Mutations in a nanobody against a Bernardetia YdhG-like protein

The starting design was a nanobody (VHH) that lay against a largely helical surface of a YdhG-like domain-containing protein from Bernardetia, using all three CDRs and some framework residues. All complexes described here were modeled, and the binding outcomes are predictions from those models, not measurements.

Target sequence: MKKSEAVSEYFFKQEKYQNELFYLRKLIFEQLPNVKESIKWKMPFYDYQKKPLLYLRPIKENLIIGFMDGANLEDEEHLFAQKSLSLKRIRYLYFPQIIEQENIENLTEKEIEIQNKELQLFEQNFCKMLQKATIFIDNKSANS

Starting nanobody: EVQLVESGGGLVQAGGSLRLSCVASGITISKQLMAWYRQPPGNERDWVATIFLVRLRYADSVKGRFTVSRDNAKNTLYLQMNSLEPEDTATYYCWDGFSEIWGQGTLVTVSS

This is the structural model for those sequences.
Amino acid sequence: MKKSEAVSEYFFKQEKYQNELFYLRKLIFEQLPNVKESIKWKMPFYDYQKKPLLYLRPIKENLIIGFMDGANLEDEEHLFAQKSLSLKRIRYLYFPQIIEQENIENLTEKEIEIQNKELQLFEQNFCKMLQKATIFIDNKSANS
Amino acid sequence: EVQLVESGGGLVQAGGSLRLSCVASGITISKQLMAWYRQPPGNERDWVATIFLVRLRYADSVKGRFTVSRDNAKNTLYLQMNSLEPEDTATYYCWDGFSEIWGQGTLVTVSS
Repeated sequence: MKKSEAVSEYFFKQEKYQNELFYLRKLIFEQLPNVKESIKWKMPFYDYQKKPLLYLRPIKENLIIGFMDGANLEDEEHLFAQKSLSLKRIRYLYFPQIIEQENIENLTEKEIEIQNKELQLFEQNFCKMLQKATIFIDNKSANS
Repeated sequence: EVQLVESGGGLVQAGGSLRLSCVASGITISKQLMAWYRQPPGNERDWVATIFLVRLRYADSVKGRFTVSRDNAKNTLYLQMNSLEPEDTATYYCWDGFSEIWGQGTLVTVSS
């Protein structure tokens, strides 16, 4: 689906997490081809069925993925990183830390294995929570 | 300016192999989200494979037969296609996820 130039410009301005942001965008659109992206409150937002689904927020130590209805989603595996009473509905995933090298060819075989496993697990967990979030939004729309 | 140039397409018999190349300029591919797509005749462009850092992902239809790799010294992305089937006939495109630039494509024809 159509990607926002404003979101692209936001991604290109990031000193950290640029690669991760583009990767998340690709994962989001693979799962949700009709999702809408935009810049709201100076960060990328993704709307499913015209309702806020999630946002992406790079901060100094982490790249945060904020699920707008996260508190309403089953999280038996404890995938969300924090629970905050001041953010009643929002729950976070963190993108895994990437072993940074000037050239990925300099990574050891063990580092490659660890990083690949962490990325694969994150992909599975992110897509699982994404599906739960869209189902929640679908159910809410059907009852309204 | 980002440019992607694919090569290595051609006519091959079913069961054969081809290696496609995508030479990049204007970007350093080791840091980029890159992918291969293909467009069968008369159809839409389909995702084939993605490379992000050390993570490789493949469409189910090509798993076990196709392999993505890269040569950072040559700034080149490869697609090794083995056990080709007539259904693999398509124009294959290299894609850069940052600029969203496509190559011109290289035609692969698999005859029965």

Numbering runs sequentially along each chain, not by an antibody scheme. Nanobody L33, F52 and F98 covered a patch around target N19, F22 and Y23, while its Y37, T50 and W95 surrounded target K26. In CDR2, V54 and R55 rested along the target helix from I112 to E123. Salt bridges linked nanobody R55 to target E123, R57 to target E30, and E100 to target K3 and R25.

The first mutant, E100->Q in CDR3, was predicted to bind far worse than the starting design. The glutamate had paired with target K3 and R25, and the mutant could not be placed reliably. Glutamine is similar in size but neutral, which suggests that the negative charge mattered.

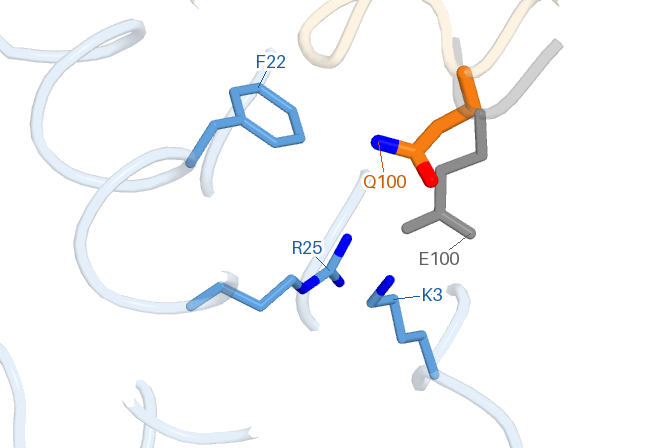
Nanobody E100->Q near target K3 and R25, with the old side chain gray, the new one orange and target residues blue. Only one of the repeated predictions is pictured each time, with dashes for its possible hydrogen bonds; the text counts only contacts that most of the models share.

F52->W in CDR2 was predicted to impair binding severely. Phenylalanine had nestled among target N19, E20, Y23, F95 and L119. No dependable complex emerged with tryptophan, whose larger ring may not fit this enclosed site.

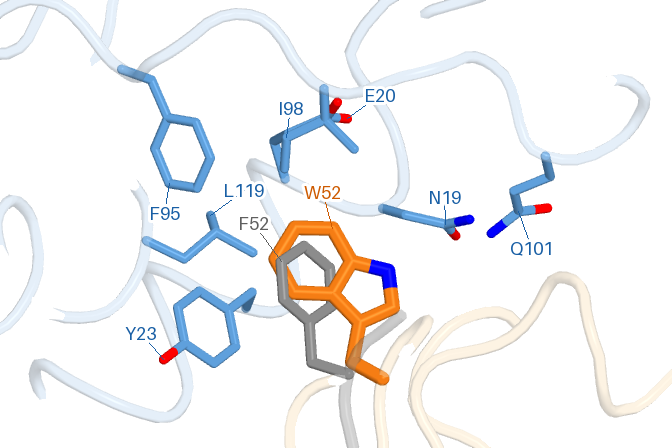
F52->W among target N19, E20, Y23, F95 and L119.

V54->S + E100->G was also predicted to bind much worse. Valine had touched target I112, Q115 and N116, and the mutant's position was uncertain. Removing the nanobody's glutamate again was a plausible cause, although this pair alone could not separate the two effects.

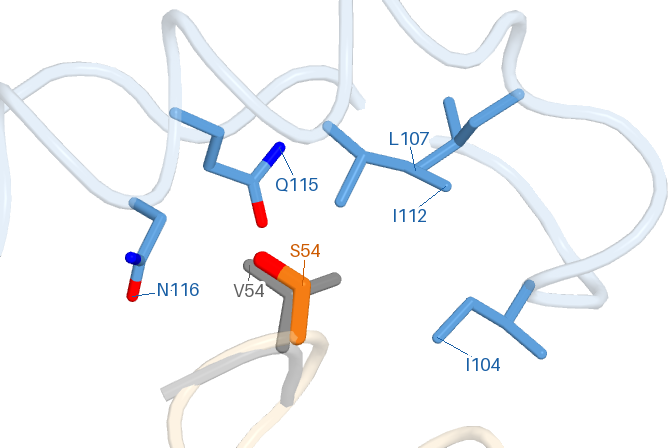
V54->S beside target I112, Q115 and N116.

V54->S + R55->Y was predicted to improve binding and became the incumbent, the best design so far and the basis for subsequent mutants. Serine exchanged valine's packing for hydrogen bonds to target N116. Tyrosine lay against target N116, L119 and Q120 and replaced the salt bridge to E123 with a hydrogen bond. Nanobody R57 took over that salt bridge, while K31 lost its backbone hydrogen bond to target N19. A small polar residue beside an aromatic one may suit this partly polar helix, but neither could be credited alone.

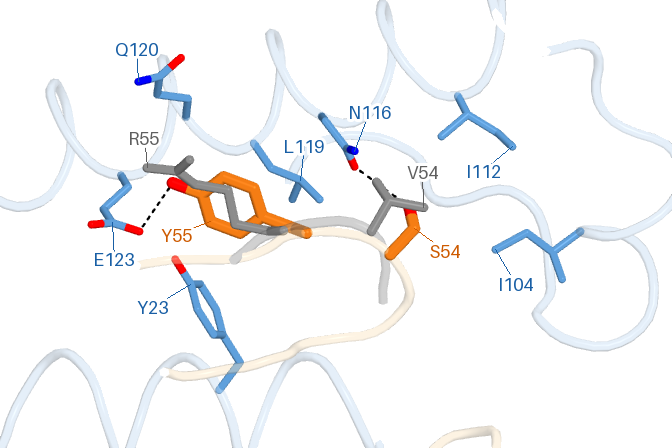
V54->S + R55->Y with target N116, L119, Q120 and E123.

For L33->I in CDR1, predicted binding was far worse than the incumbent's. Leucine had contacted target F22, Y23 and K26, whereas isoleucine, which branches nearer the backbone, missed F22 in this model. Nanobody Y37 also lost its hydrogen bond to target K26, though K31 regained its bond to target N19. Looser packing on the aromatic patch may have been responsible.

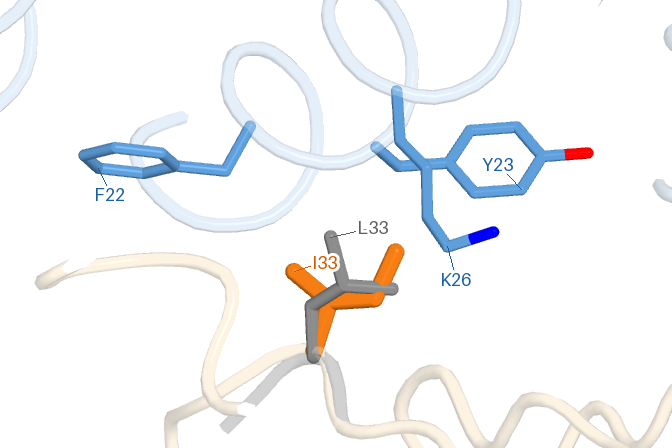
L33->I beside target F22, Y23 and K26.

K31->T + Y55->S was predicted to impair binding greatly. Lysine had touched target Q101, and tyrosine had spanned target N116, L119, Q120 and E123. Losing the ring's broad surface seems a likely cost, but the mutant gave no trustworthy model and neither mutation was tested alone.

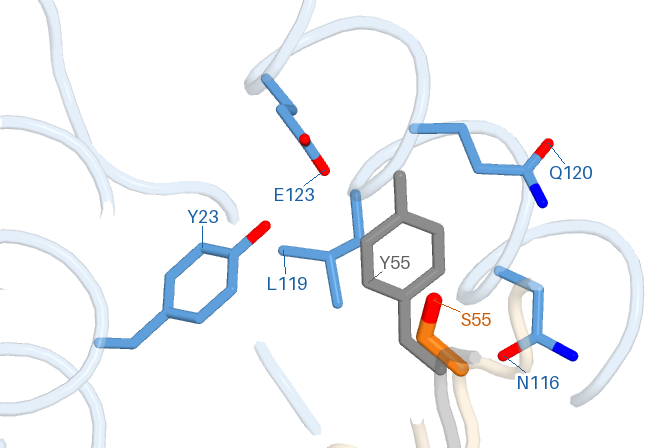
Y55->S with target N116, L119, Q120 and E123.

With L33->K + F98->H, the nanobody was predicted to bind far worse. Both original residues had rested on target F22, with F98 in CDR3 also reaching target F12, Q18 and N19. The new contacts could not be established, but a charged and a polar side chain would probably be costly to bury here, especially a lysine next to target K26.

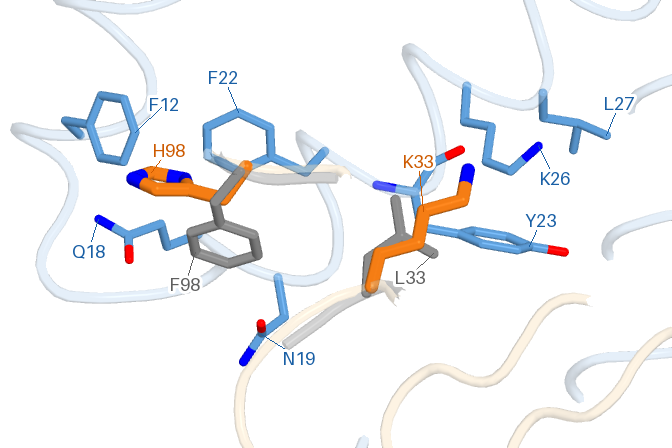
L33->K + F98->H laid onto the earlier design's pose, near target F12, F22, Y23 and K26.

F98->P was predicted to bind better and was carried forward. Proline kept the contacts with target F12 and F22 and gave up those with the polar Q18 and N19. The hydrogen bond from nanobody Y37 to target K26 also disappeared, so it seemed dispensable. These losses do not explain a gain, though proline may have stiffened CDR3 while still offering a nonpolar face to the two aromatic rings.

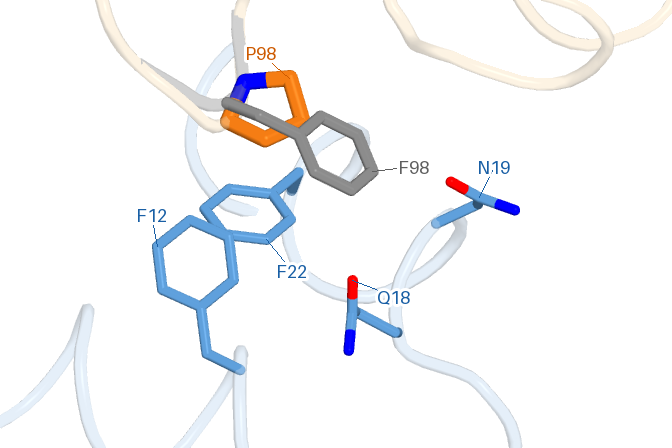
F98->P with target F12, Q18, N19 and F22.

R57->Y in CDR2 was predicted to impair binding sharply. Arginine had bridged target E30 and E123, despite lying near the like-charged target K26. The mutant had no reliable placement, perhaps because a neutral ring could not satisfy the two carboxylates.

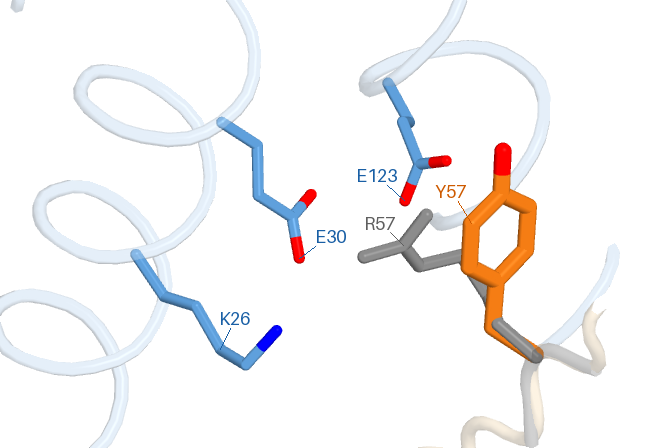
R57->Y laid onto the earlier design's pose, near target K26, E30 and E123.

Q32->R + L53->R was predicted to improve binding, and both mutations entered the incumbent. Position 32 only grazed target N19 before and after. At position 53, arginine preserved leucine's contact with target I98 and added salt bridges to the target's E20 and E100. Its ability to pack with its stem while pairing at its tip makes it the likelier contributor, although it was not tested separately.

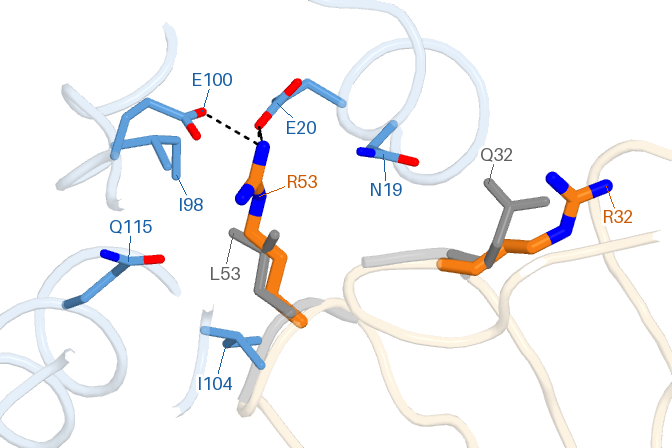
Q32->R + L53->R with target N19, E20, I98 and E100.

R57->K left predicted binding essentially unchanged, and the incumbent kept arginine. Lysine held the salt bridge to target E123 but no longer paired with E30 or approached K26. Elsewhere, nanobody E100 lost its bridge to target R25. A positive charge reaching target E123 thus appeared sufficient, with reduced repulsion possibly offsetting the losses.

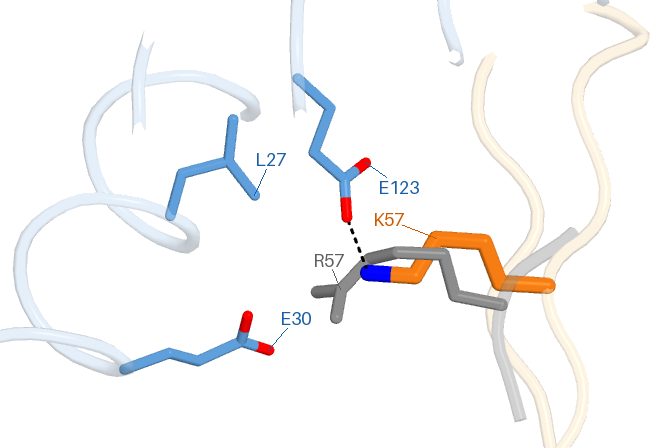
R57->K near target L27, E30 and E123.

L33->I, repeated on the current incumbent, was predicted to bind better and was retained. This time isoleucine matched leucine's contacts with target F22, Y23 and K26, while nanobody Y55 lost a contact with target Y23. The contacts do not account for the improvement. The mutations at positions 32, 53 and 98, acquired since the earlier attempt, may have altered the nanobody's seating enough for isoleucine to reach target F22.

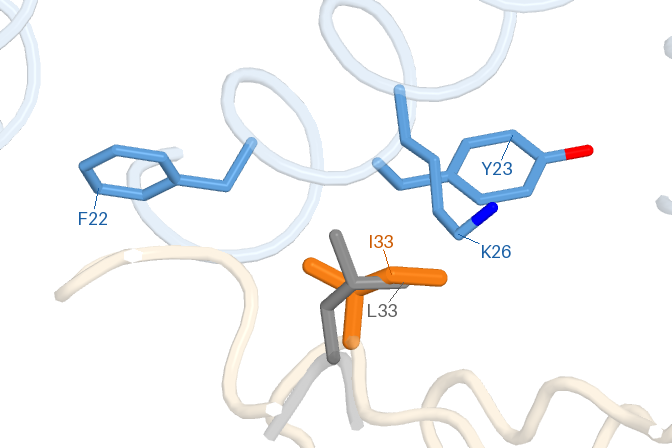
L33->I with target F22, Y23 and K26.

The R57->G mutant was predicted to bind much worse. Glycine removed the side chain that had paired with target E30 and E123, and the resulting complex was poorly defined. Added backbone flexibility may have contributed, but together with the tyrosine and lysine mutants, this pointed to a need for positive charge.

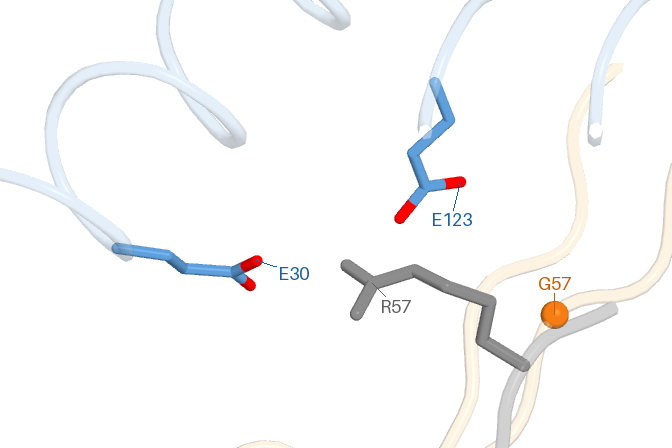
R57->G beside target E30 and E123.

Y55->R + P98->F, which restored two starting residues, was predicted to impair binding heavily. Arginine formed a salt bridge to target E123 but lacked tyrosine's packing and backbone hydrogen bond at target N116. Phenylalanine again reached target Q18 and N19. Nanobody S54 traded its earlier hydrogen bonds for ones to target Q115 and the N116 backbone, T50 left target K26, and D71 drew near the like-charged target E105. The interface seemed to have shifted unfavorably, though the share of each reversion was unknown.

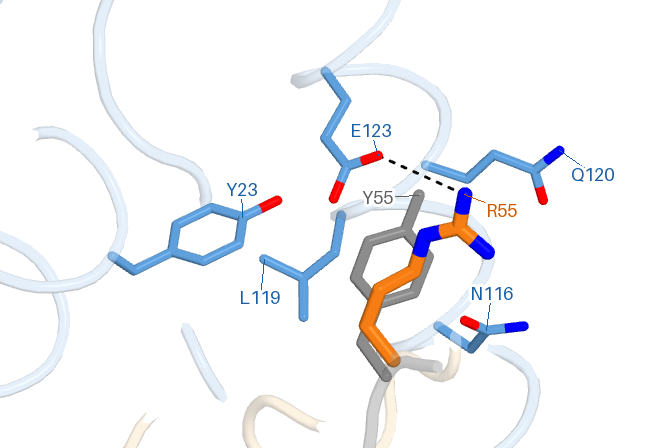
Y55->R with target N116, L119, Q120 and E123.

R32->K + F52->K was predicted to bind far worse. Position 32 had made only glancing contact with target N19, whereas F52 had filled the site lined by target Y23, F95 and L119. No credible arrangement was found for the mutant, and putting a charge into that largely nonpolar site was the more probable cause.

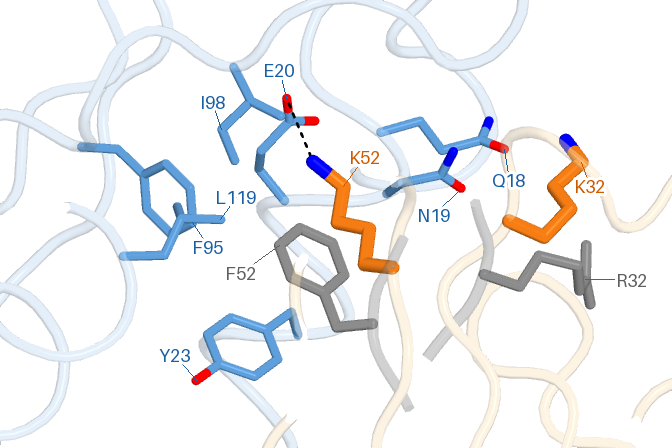
R32->K + F52->K with target N19, E20, Y23, F95 and L119.

The best design overall carried Q32->R + L33->I + L53->R + V54->S + R55->Y + F98->P. Its interface was modeled with confidence, and it was predicted to bind far better than the starting design.

Final nanobody: EVQLVESGGGLVQAGGSLRLSCVASGITISKRIMAWYRQPPGNERDWVATIFRSYLRYADSVKGRFTVSRDNAKNTLYLQMNSLEPEDTATYYCWDGPSEIWGQGTLVTVSS

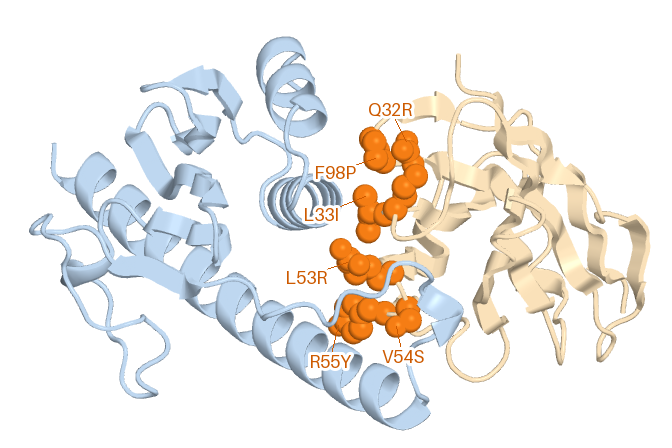
The whole final complex, with the target pale blue, the nanobody pale orange and side chains that differ from the start as orange spheres.

Against this target, the predictions favored a closely fitted nonpolar center: phenylalanine at nanobody position 52, proline at 98 against target F12 and F22, and an aliphatic residue at 33 that reached target F22, with the choice of leucine or isoleucine depending on the rest of the design. Along the target helix bearing N116, they favored serine at 54 together with tyrosine at 55. Around the center they favored complementary charges, namely glutamate at 100 for target K3 and R25, arginine or lysine at 57 for target E123, and probably arginine at 53 for target E20 and E100. They argued against neutral residues at nanobody positions 57 and 100, against a larger ring at 52 and, on the evidence of double mutants only, against lysine at 33 or 52.